An arginine sits in a short loop between helices on this target, a DNA-binding protein from Phycisphaerae, offering a binder both a long charged side chain and backbone atoms for hydrogen bonds. The binder here is a nanobody of 126 residues. All structures and binding effects below are predicted by computer, with nothing measured in a lab.

Target sequence: MIEENKKPLYLGAMARCLRVPATWLRAEADAGRIPHLRAGSALLFDPEVVERIVLDRLRESSTRTKGGDE

Starting nanobody: QVQLVESGGGPVEAGGSLRLSCAASGRTSDVLIMAWFRQAPGKEREFLSVLSLRGGLSSIADSVKGRFTMSRDPAKITVYLQMNGLKPEDTAVYYCAAADGIYFLGGSFEDAISDWGQGTQVTVSS

Predicted complex (target, then binder):
């Protein structure tokens, strides 16, 4: 029995899991903001790693105004 | 559309604990993300936590980290907010929220929320 969350996902499948445009995800990967592996011309993603990054971004963007400046 | 019903609020003394629940019904297969917010009187709504139903991962606001924990029931579309070490400043209406995606252009996560619960009151006395 192979754990689905442990298998790398290609760009399209990863984008479907997050319900984001694949073009957005590719741009994030190309910019180095989302970790990935390159297998030939394809990008592969660890879904647990990507999901952690995106959730933490949601938290940070949602709490920025209280960011402790004062 | 998804219906969200919060429960578990009420009065509690400072230092006490409460566990809030939010049950989702309706078109729950479209829900990817659930979150907790709160709004104290005279203040803007404040993000508390978000949880992905796909993997069960959560992220929690620094202001309540160490005191509040978000979790889910894997058998149902139900999430929880465990609140420990409650303080009078935690007094607020607590809202459950649901979203069908985690991507938003130019807006805030709050604008991407597709469904809100009615809220449950938490009142922390000293």
């Amino acid at each position: 029995m192979i754990e689905e969350n442990k298998k790398p996902l290609y760009l399209g499948a990863m984008a479907r899991c997050l319900r984001v445009p694949a073009t957005w995800l590719r741009a994030e990967a190309d910019a180095g903001r989302i970790p990935h592996l390159r297998a030939g011309s394809a990008l592969l993603f660890d879904p647990e790693v990507v999901e952690r990054i995106v959730l933490d971004r949601l938290r940070e963007s949602s709490t920025r105004t209280k960011g402790g400046d004062e | 559309q998804v219906q969200l019903v919060e429960s578990g609020g009420g009065p509690v003394e400072a230092g006490g604990s409460l566990r809030l629940s939010c049950a989702a019904s309706g078109r729950t297969s479209d829900v990817l993300i659930m979150a907790w917010f709160r709004q104290a009187p005279g203040k803007e709504r404040e993000f508390l936590s978000v949880l992905s139903l796909r993997g069960g991962l959560s992220s929690i606001a620094d202001s309540v980290k160490g005191r509040f924990t978000m979790s889910r029931d894997p058998a149902k579309i139900t999430v929880y907010l465990q609140m420990n070490g409650l303080k009078p400043e935690d007094t607020a209406v607590y809202y459950c929220a649901a979203a069908d995606g985690i991507y938003f252009l130019g807006g805030s996560f709050e604008d991407a929320i597709s469904d809100w619960g009615q809220g449950t009151q938490v009142t922390v006395s000293s």

Numbering runs sequentially along each chain, without an antibody scheme. That arginine is the target's Arg19, and the nanobody's CDR1 and CDR3 loops close around it. CDR2 lies along a target helix, where Glu51, Arg52, Asp56 and Arg59 flank the hydrophobic Leu55 and Leu58. Every change is made to the nanobody, on the running best, which begins as the starting design.

## Design 1: positions 50 and 101

With leucine in place of Val50 and glutamate in place of Gly101, predicted binding is much weaker. Val50, in CDR2, rests against the target's Leu55 and Leu58, while Gly101, in CDR3, only grazes its Leu18 and Arg19. The variant has no reliable pose, so crowding at either spot is only a guess.

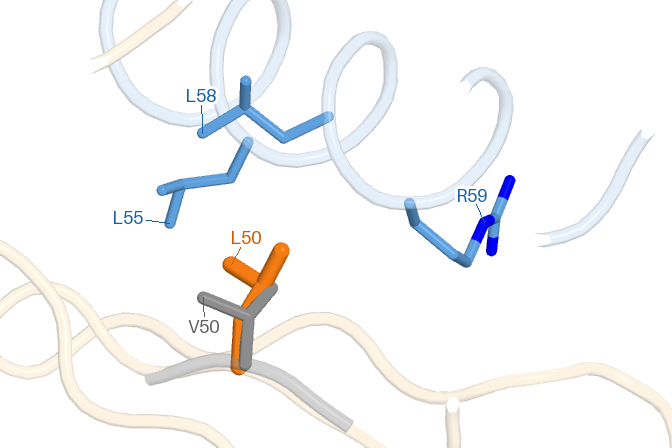
Leucine in place of Val50 near the target's Leu55, Leu58 and Arg59, with the old side chain gray, the new one orange and target residues blue. Here and below, any dashes link polar atoms that lie close in one sampled model; the text follows the consensus of the predictions, so the two can differ.

## Design 2: neighbors in CDR3

Serine in place of Gly101 and methionine in place of Ile102 make the modelled interaction stronger. Ser101 hydrogen-bonds to the backbone of the target's Arg19. Met102 keeps isoleucine's contacts with the target's Leu18 and Val54, reaches Glu51, and adds a backbone-to-backbone hydrogen bond with Leu18. A small hydroxyl beside a flexible hydrophobic chain may let CDR3 settle closer. Both changes enter the running best.

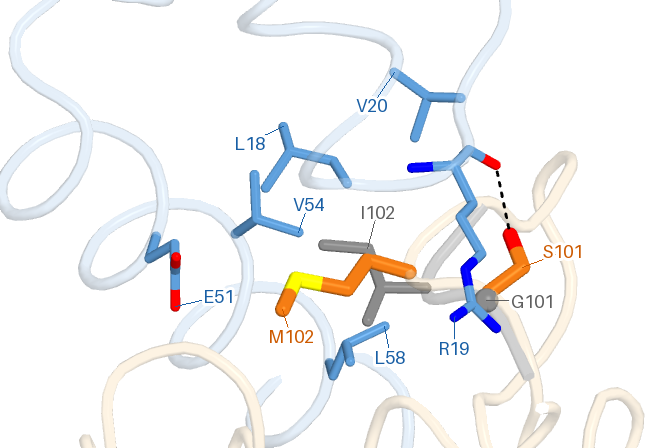
Ser101 and Met102 by the target's Leu18, Arg19, Glu51 and Val54.

## Design 3: neighbors in CDR1

Tryptophan in place of Leu32, with methionine in place of Ile33, is expected to hurt. Trp32 trades contact with the target's Leu18 for a backbone hydrogen bond at Cys17, and Met33 reaches its Leu58. But the binder's Asp30 and Ser101 lose their hydrogen bonds to Arg19, and its Arg54 loses a salt bridge to Glu51. The added bulk may displace these polar contacts.

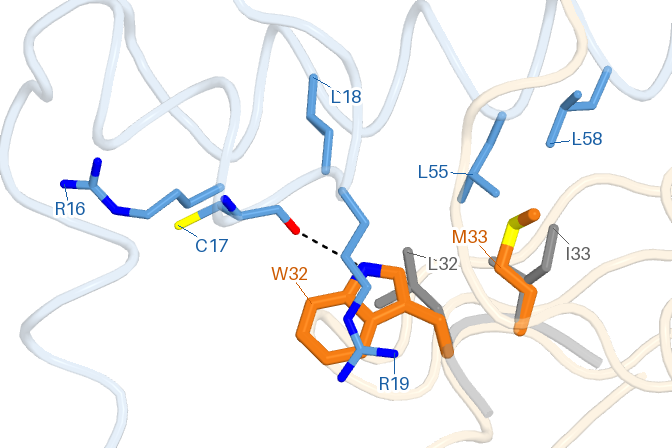
Trp32 and Met33 near the target's Cys17, Leu18, Arg19 and Leu58.

## Design 4: back to 50 and 101

The calculation strongly disfavors phenylalanine in place of Val50 together with glutamate in place of Ser101. No trustworthy pose emerges to show what becomes of valine's contact with the target's Leu55 or serine's bond to Arg19. As in design 1, a larger residue at 50 comes with glutamate at 101, so either could be responsible.

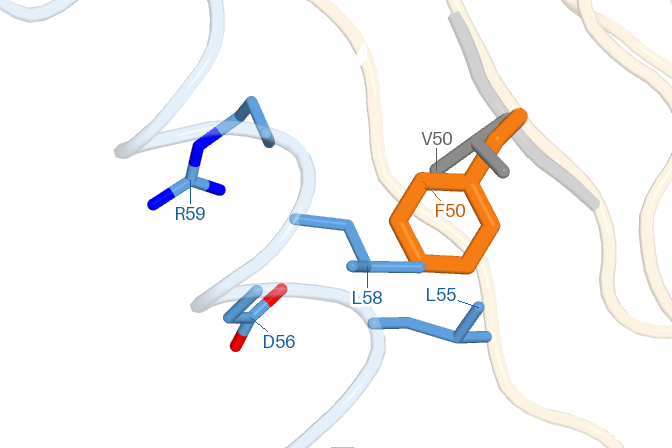
Phe50, overlaid on the earlier design's pose, near the target's Leu55, Asp56, Leu58 and Arg59.

## Design 5: across CDR1 and CDR3

This design has asparagine in place of Leu32, methionine in place of Tyr103 and threonine in place of Ser108, and is expected to be a weaker binder. Met103 covers the same target patch as tyrosine: Val20, Pro21 and Trp24. Asn32 hydrogen-bonds to the target's Leu18 backbone, and position 108 stays peripheral. The binder's Asp100 loses its backbone bond to Arg19, but no single change can be blamed.

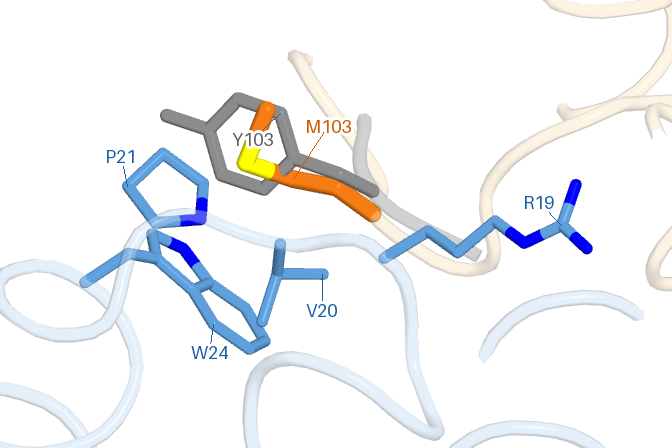
Met103 beside the target's Val20, Pro21 and Trp24.

## Design 6: positions 31 and 103

Predicted binding is weaker with threonine in place of Val31 and arginine in place of Tyr103. Either residue at 31 merely brushes the target's Arg19. Arg103 still meets the target's Val20 and Pro21 but loses Trp24, and its charge may be a poor match for this nonpolar patch.

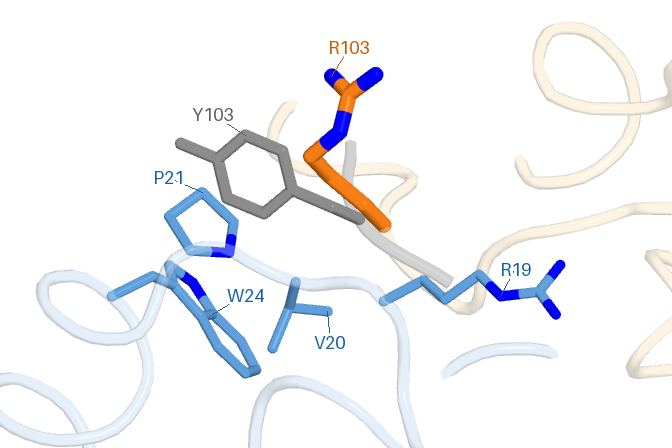
Arg103 near the target's Val20, Pro21 and Trp24.

## Design 7: positions 100 and 107

Alanine in place of Asp100 and leucine in place of Gly107 leave predicted binding about the same. Position 100 bonds to the target's Arg19 through its own backbone, which alanine does equally well. Leu107 finds no lasting partner, and the binder's Phe109 loses a backbone bond to the target's Ser61 at little apparent cost. The running best stays.

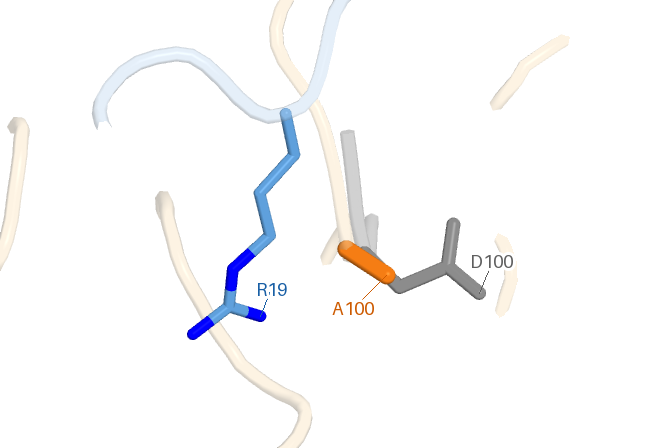
Ala100 next to the target's Arg19.

## Design 8: positions 52 and 103

With glycine in place of Ser52 and leucine in place of Tyr103, the modelled interaction gets far weaker. In the running best, Ser52 hydrogen-bonds to the target's Glu51 and touches Leu55, while Tyr103 covers the Trp24 patch. Glycine has no side chain to make that bond, which may matter, but the variant's pose is too uncertain to tell.

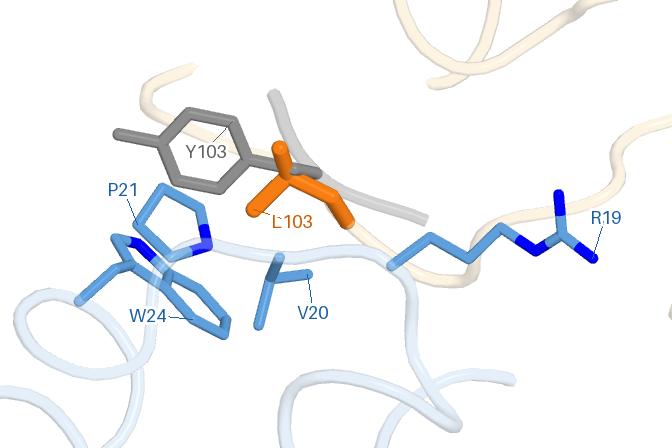
Leu103 with the target's Val20, Pro21 and Trp24.

## Design 9: positions 52 and 100

Arginine in place of Ser52, with glutamate in place of Asp100, makes little difference to predicted binding and is not kept. Arg52 of the binder replaces serine's hydrogen bond to the target's Glu51 with a salt bridge and also reaches the Cys17 backbone. Glu100 retains the backbone bond to Arg19. Position 52 seems to accept very different sizes when the side chain still pairs with Glu51.

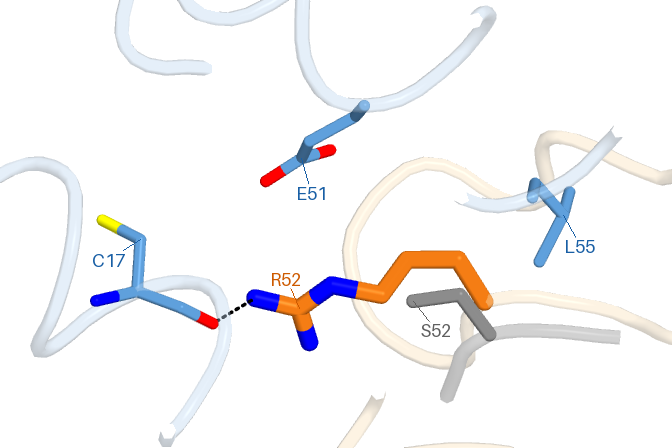
The binder's Arg52 among the target's Cys17, Glu51 and Leu55.

## Design 10: two changes in CDR2

Lysine in place of Arg54 and phenylalanine in place of Leu57 are expected to hurt a great deal. Arg54 normally touches the target's Cys17 and forms a salt bridge with Glu51, while Leu57 lies against its Glu48, Glu51 and Arg52. Lysine keeps the charge but has less reach, and phenylalanine adds a rigid ring. Without a dependable pose, the cause remains open.

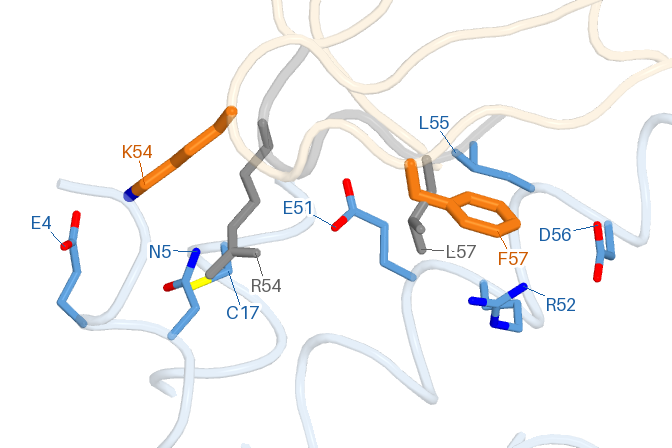
Lys54 and Phe57 near the target's Cys17, Glu51, Arg52 and Leu55.

## Design 11: a change in each loop

Asparagine in place of Leu32, threonine in place of Leu57 and leucine in place of Phe104 are together favored by the calculation. Asn32 stays against the target's Arg19 and hydrogen-bonds to the Cys17 backbone, which leucine's side chain cannot do. Thr57 touches the target's Arg52 and Leu55, and Leu104 keeps Leu58 while giving up Ser61. The binder's Ser101 now rests on Arg19 without its hydrogen bond.

All three join the running best. Asn32 also appears in design 5, so its value may depend on the accompanying changes.

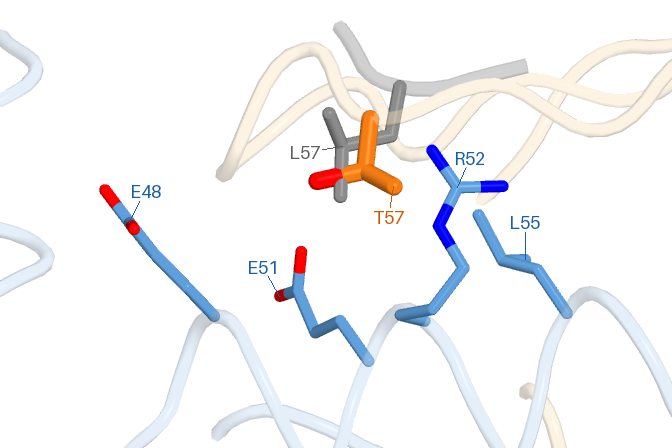
Thr57 beside the target's Glu48, Glu51, Arg52 and Leu55.

## Design 12: positions 58 and 103

The modelled interaction holds roughly steady with asparagine in place of Ser58 and glycine in place of Tyr103. Asn58 keeps the backbone bond to the target's Arg52. Glycine nearly abandons the Trp24 patch, but the binder's contacts with Arg19 rearrange: Asp30 and Asp100 lose backbone bonds, Asp100 gains a salt bridge, and Ser101 regains its hydrogen bond. This may compensate, and the tyrosine ring appears dispensable here. Neither change is kept.

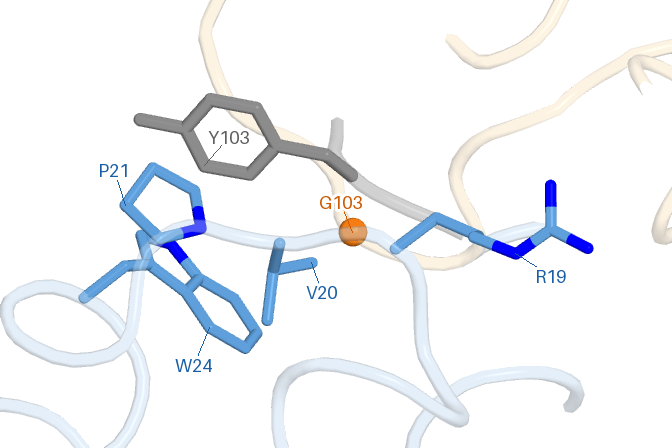
Gly103 opposite the target's Arg19, Val20, Pro21 and Trp24.

## Design 13: positions 32, 54 and 55

Serine in place of Asn32, glutamate in place of Arg54 and phenylalanine in place of Gly55 give much weaker predicted binding. Ser32 lacks the bond to the target's Cys17 backbone. Phe55 gains contacts with the target's Cys17, Pro47 and Glu51, while Glu54 still touches Cys17. An acid at 54 plausibly sits badly so near Glu51, though the other changes may contribute.

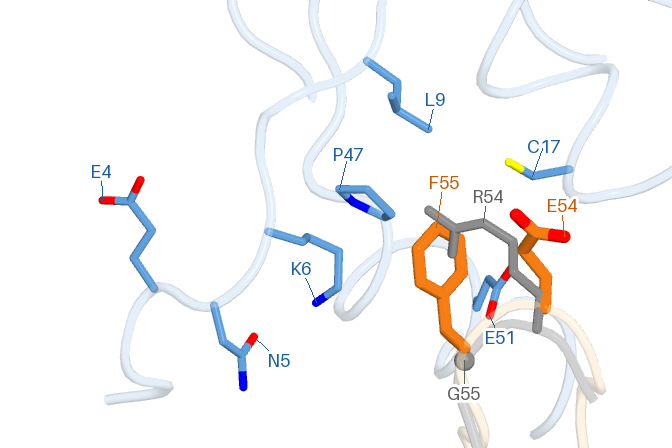
Glu54 and Phe55 near the target's Cys17, Pro47 and Glu51.

## Design 14: back to 54 and 57

The calculation disfavors leucine in place of Arg54 combined with isoleucine in place of Thr57. Leu54 keeps the contact with the target's Cys17, and Ile57 adds Glu51 to threonine's partners, while the binder's Asn32 slips off Arg19. Contacts are gained as well as lost and offer no clear explanation, but removing a positive charge near Glu51 may count.

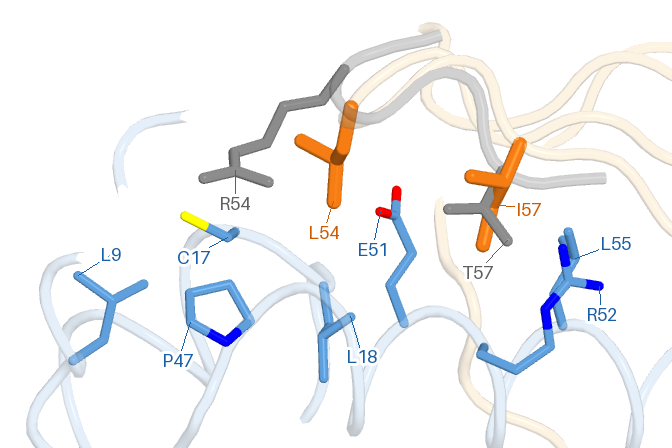
Leu54 and Ile57 with the target's Cys17, Glu51, Arg52 and Leu55.

## Design 15: positions 55 and 57

With serine in place of Gly55 and leucine in place of Thr57, predicted binding is stronger. Glycine hardly touches the target's Glu51, whereas Ser55 hydrogen-bonds to it, giving the carboxylate another donor with little extra bulk. The restored Leu57 meets the target's Glu48, and the binder's Ser52 regains contact with Leu55. The new bond is an appealing explanation, though serine is not tested alone. This becomes the running best.

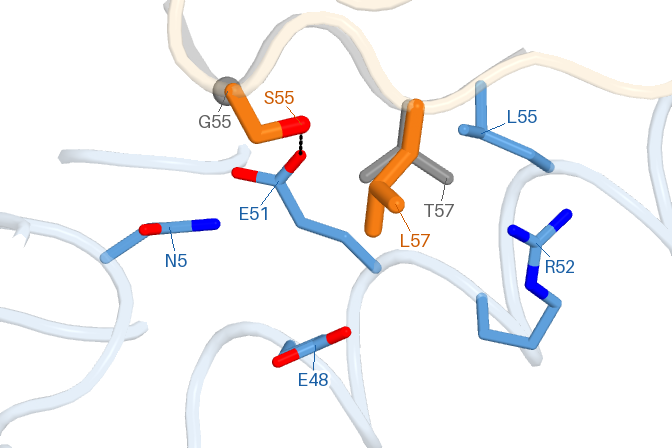
Ser55 and Leu57 by the target's Glu48, Glu51, Arg52 and Leu55.

## Design 16: positions 107 and 108

Proline in place of Gly107 and threonine in place of Ser108 are expected to have little effect. Before and after, both CDR3 positions just skim the target's Ser61, which probably explains their tolerance. The binder's Glu110 gains a hydrogen bond to the target's Ser62, but the running best is unchanged.

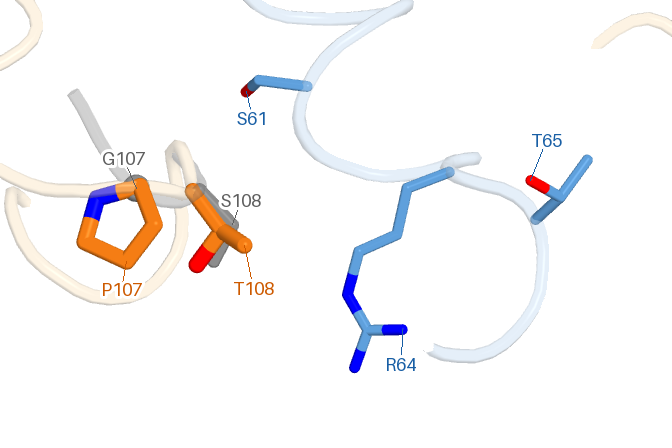
Pro107 and Thr108 near the target's Ser61, Arg64 and Thr65.

## Design 17: positions 55, 101 and 104

Given aspartate in place of Ser55, threonine in place of Ser101 and histidine in place of Leu104, the nanobody is expected to be a far weaker binder. Thr101 hydrogen-bonds to the target's Arg19 backbone, and His104 still touches Leu58. Asp55, however, puts a negative charge beside the target's Glu51, where serine donates a hydrogen bond. That repulsion is the likeliest cause.

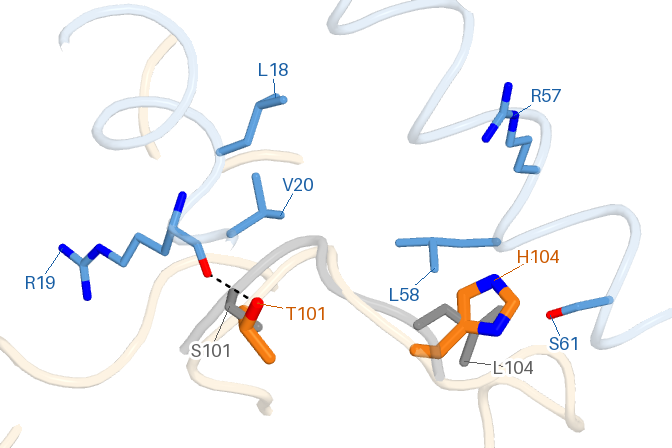
Thr101 and His104 near the target's Leu18, Arg19, Leu58 and Ser61.

## Design 18: positions 59, 102 and 110

The modelled interaction weakens sharply with lysine in place of Ser59, valine in place of Met102 and asparagine in place of Glu110. Ser59 hydrogen-bonds to the target's Asp56 and Arg59. Lysine forms a salt bridge with Asp56 but brings its charge close to the target's Arg52, which loses its bond to the binder's Ser58. Val102 lacks the backbone bond to Leu18, and position 110 remains marginal. The repulsion and lost bonds probably outweigh the salt bridge.

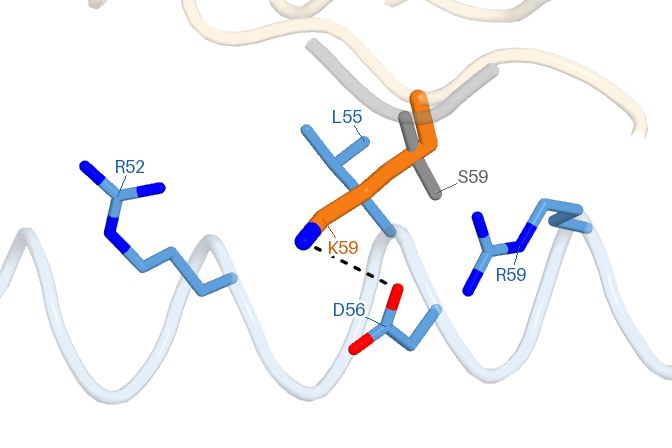
Lys59 among the target's Arg52, Leu55, Asp56 and Arg59.

## Design 19: positions 33 and 58

Leucine in place of Ile33 and asparagine in place of Ser58 neither help nor hurt predicted binding appreciably, and are not kept. Position 33 stays at the fringe of the target's Leu55 and Leu58. Position 58 again holds the target's Arg52 through its backbone, so the side chain seems to matter little.

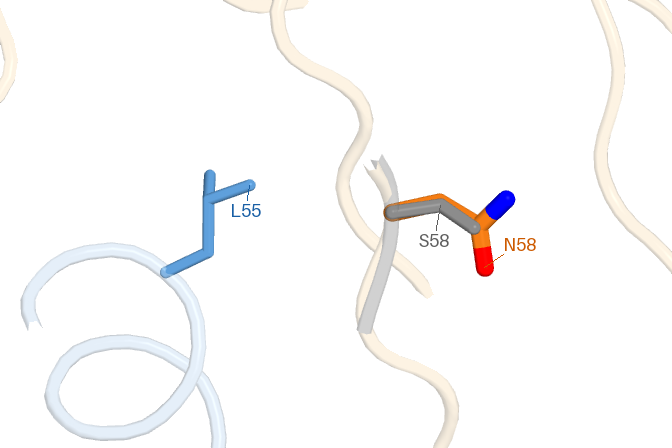
Asn58 near the target's Leu55.

## What this target wants

The best overall is design 15, with a confidently modelled interface and much stronger predicted binding than the start. It carries Asn32, Ser55, Ser101, Met102 and Leu104, with Leu57 back as it began.

Final nanobody: QVQLVESGGGPVEAGGSLRLSCAASGRTSDVNIMAWFRQAPGKEREFLSVLSLRSGLSSIADSVKGRFTMSRDPAKITVYLQMNGLKPEDTAVYYCAAADSMYLLGGSFEDAISDWGQGTQVTVSS

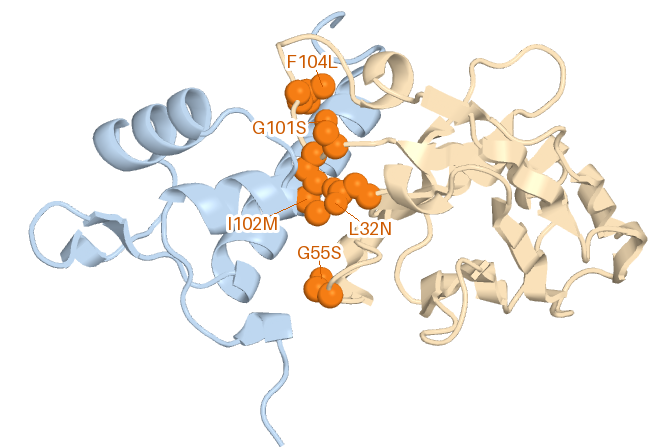
The final complex, with the target pale blue, the binder pale orange and side chains that differ from the start as orange spheres.

Along the target's Cys17 to Arg19, the predictions favor hydrogen bonds to the backbone, supplied by the binder's Asn32 side chain and Met102 main chain, with a small serine at 101. Around the target's Glu51 they favor donors and positive charge: serine at 52 and 55, and arginine at 54. Serine also suits position 59, between the target's opposing charges.

The target's hydrophobic residues are covered by the binder's Val50 on Leu55, Met102 on Leu18 and Val54, and Leu104 and Phe109 on Leu58. Tyr103 covers the Trp24 patch, though glycine is tolerated in one combination. Leucine and threonine both appear at 57 in favored designs, and side chains at 58, 100, 107 and 108 seem to matter little.

The predictions argue against acids at 54 and 55, lysine at 59, tryptophan at 32, and larger residues at 50 paired with glutamate at 101. Since changes are always tested in groups, these are inferences from combinations.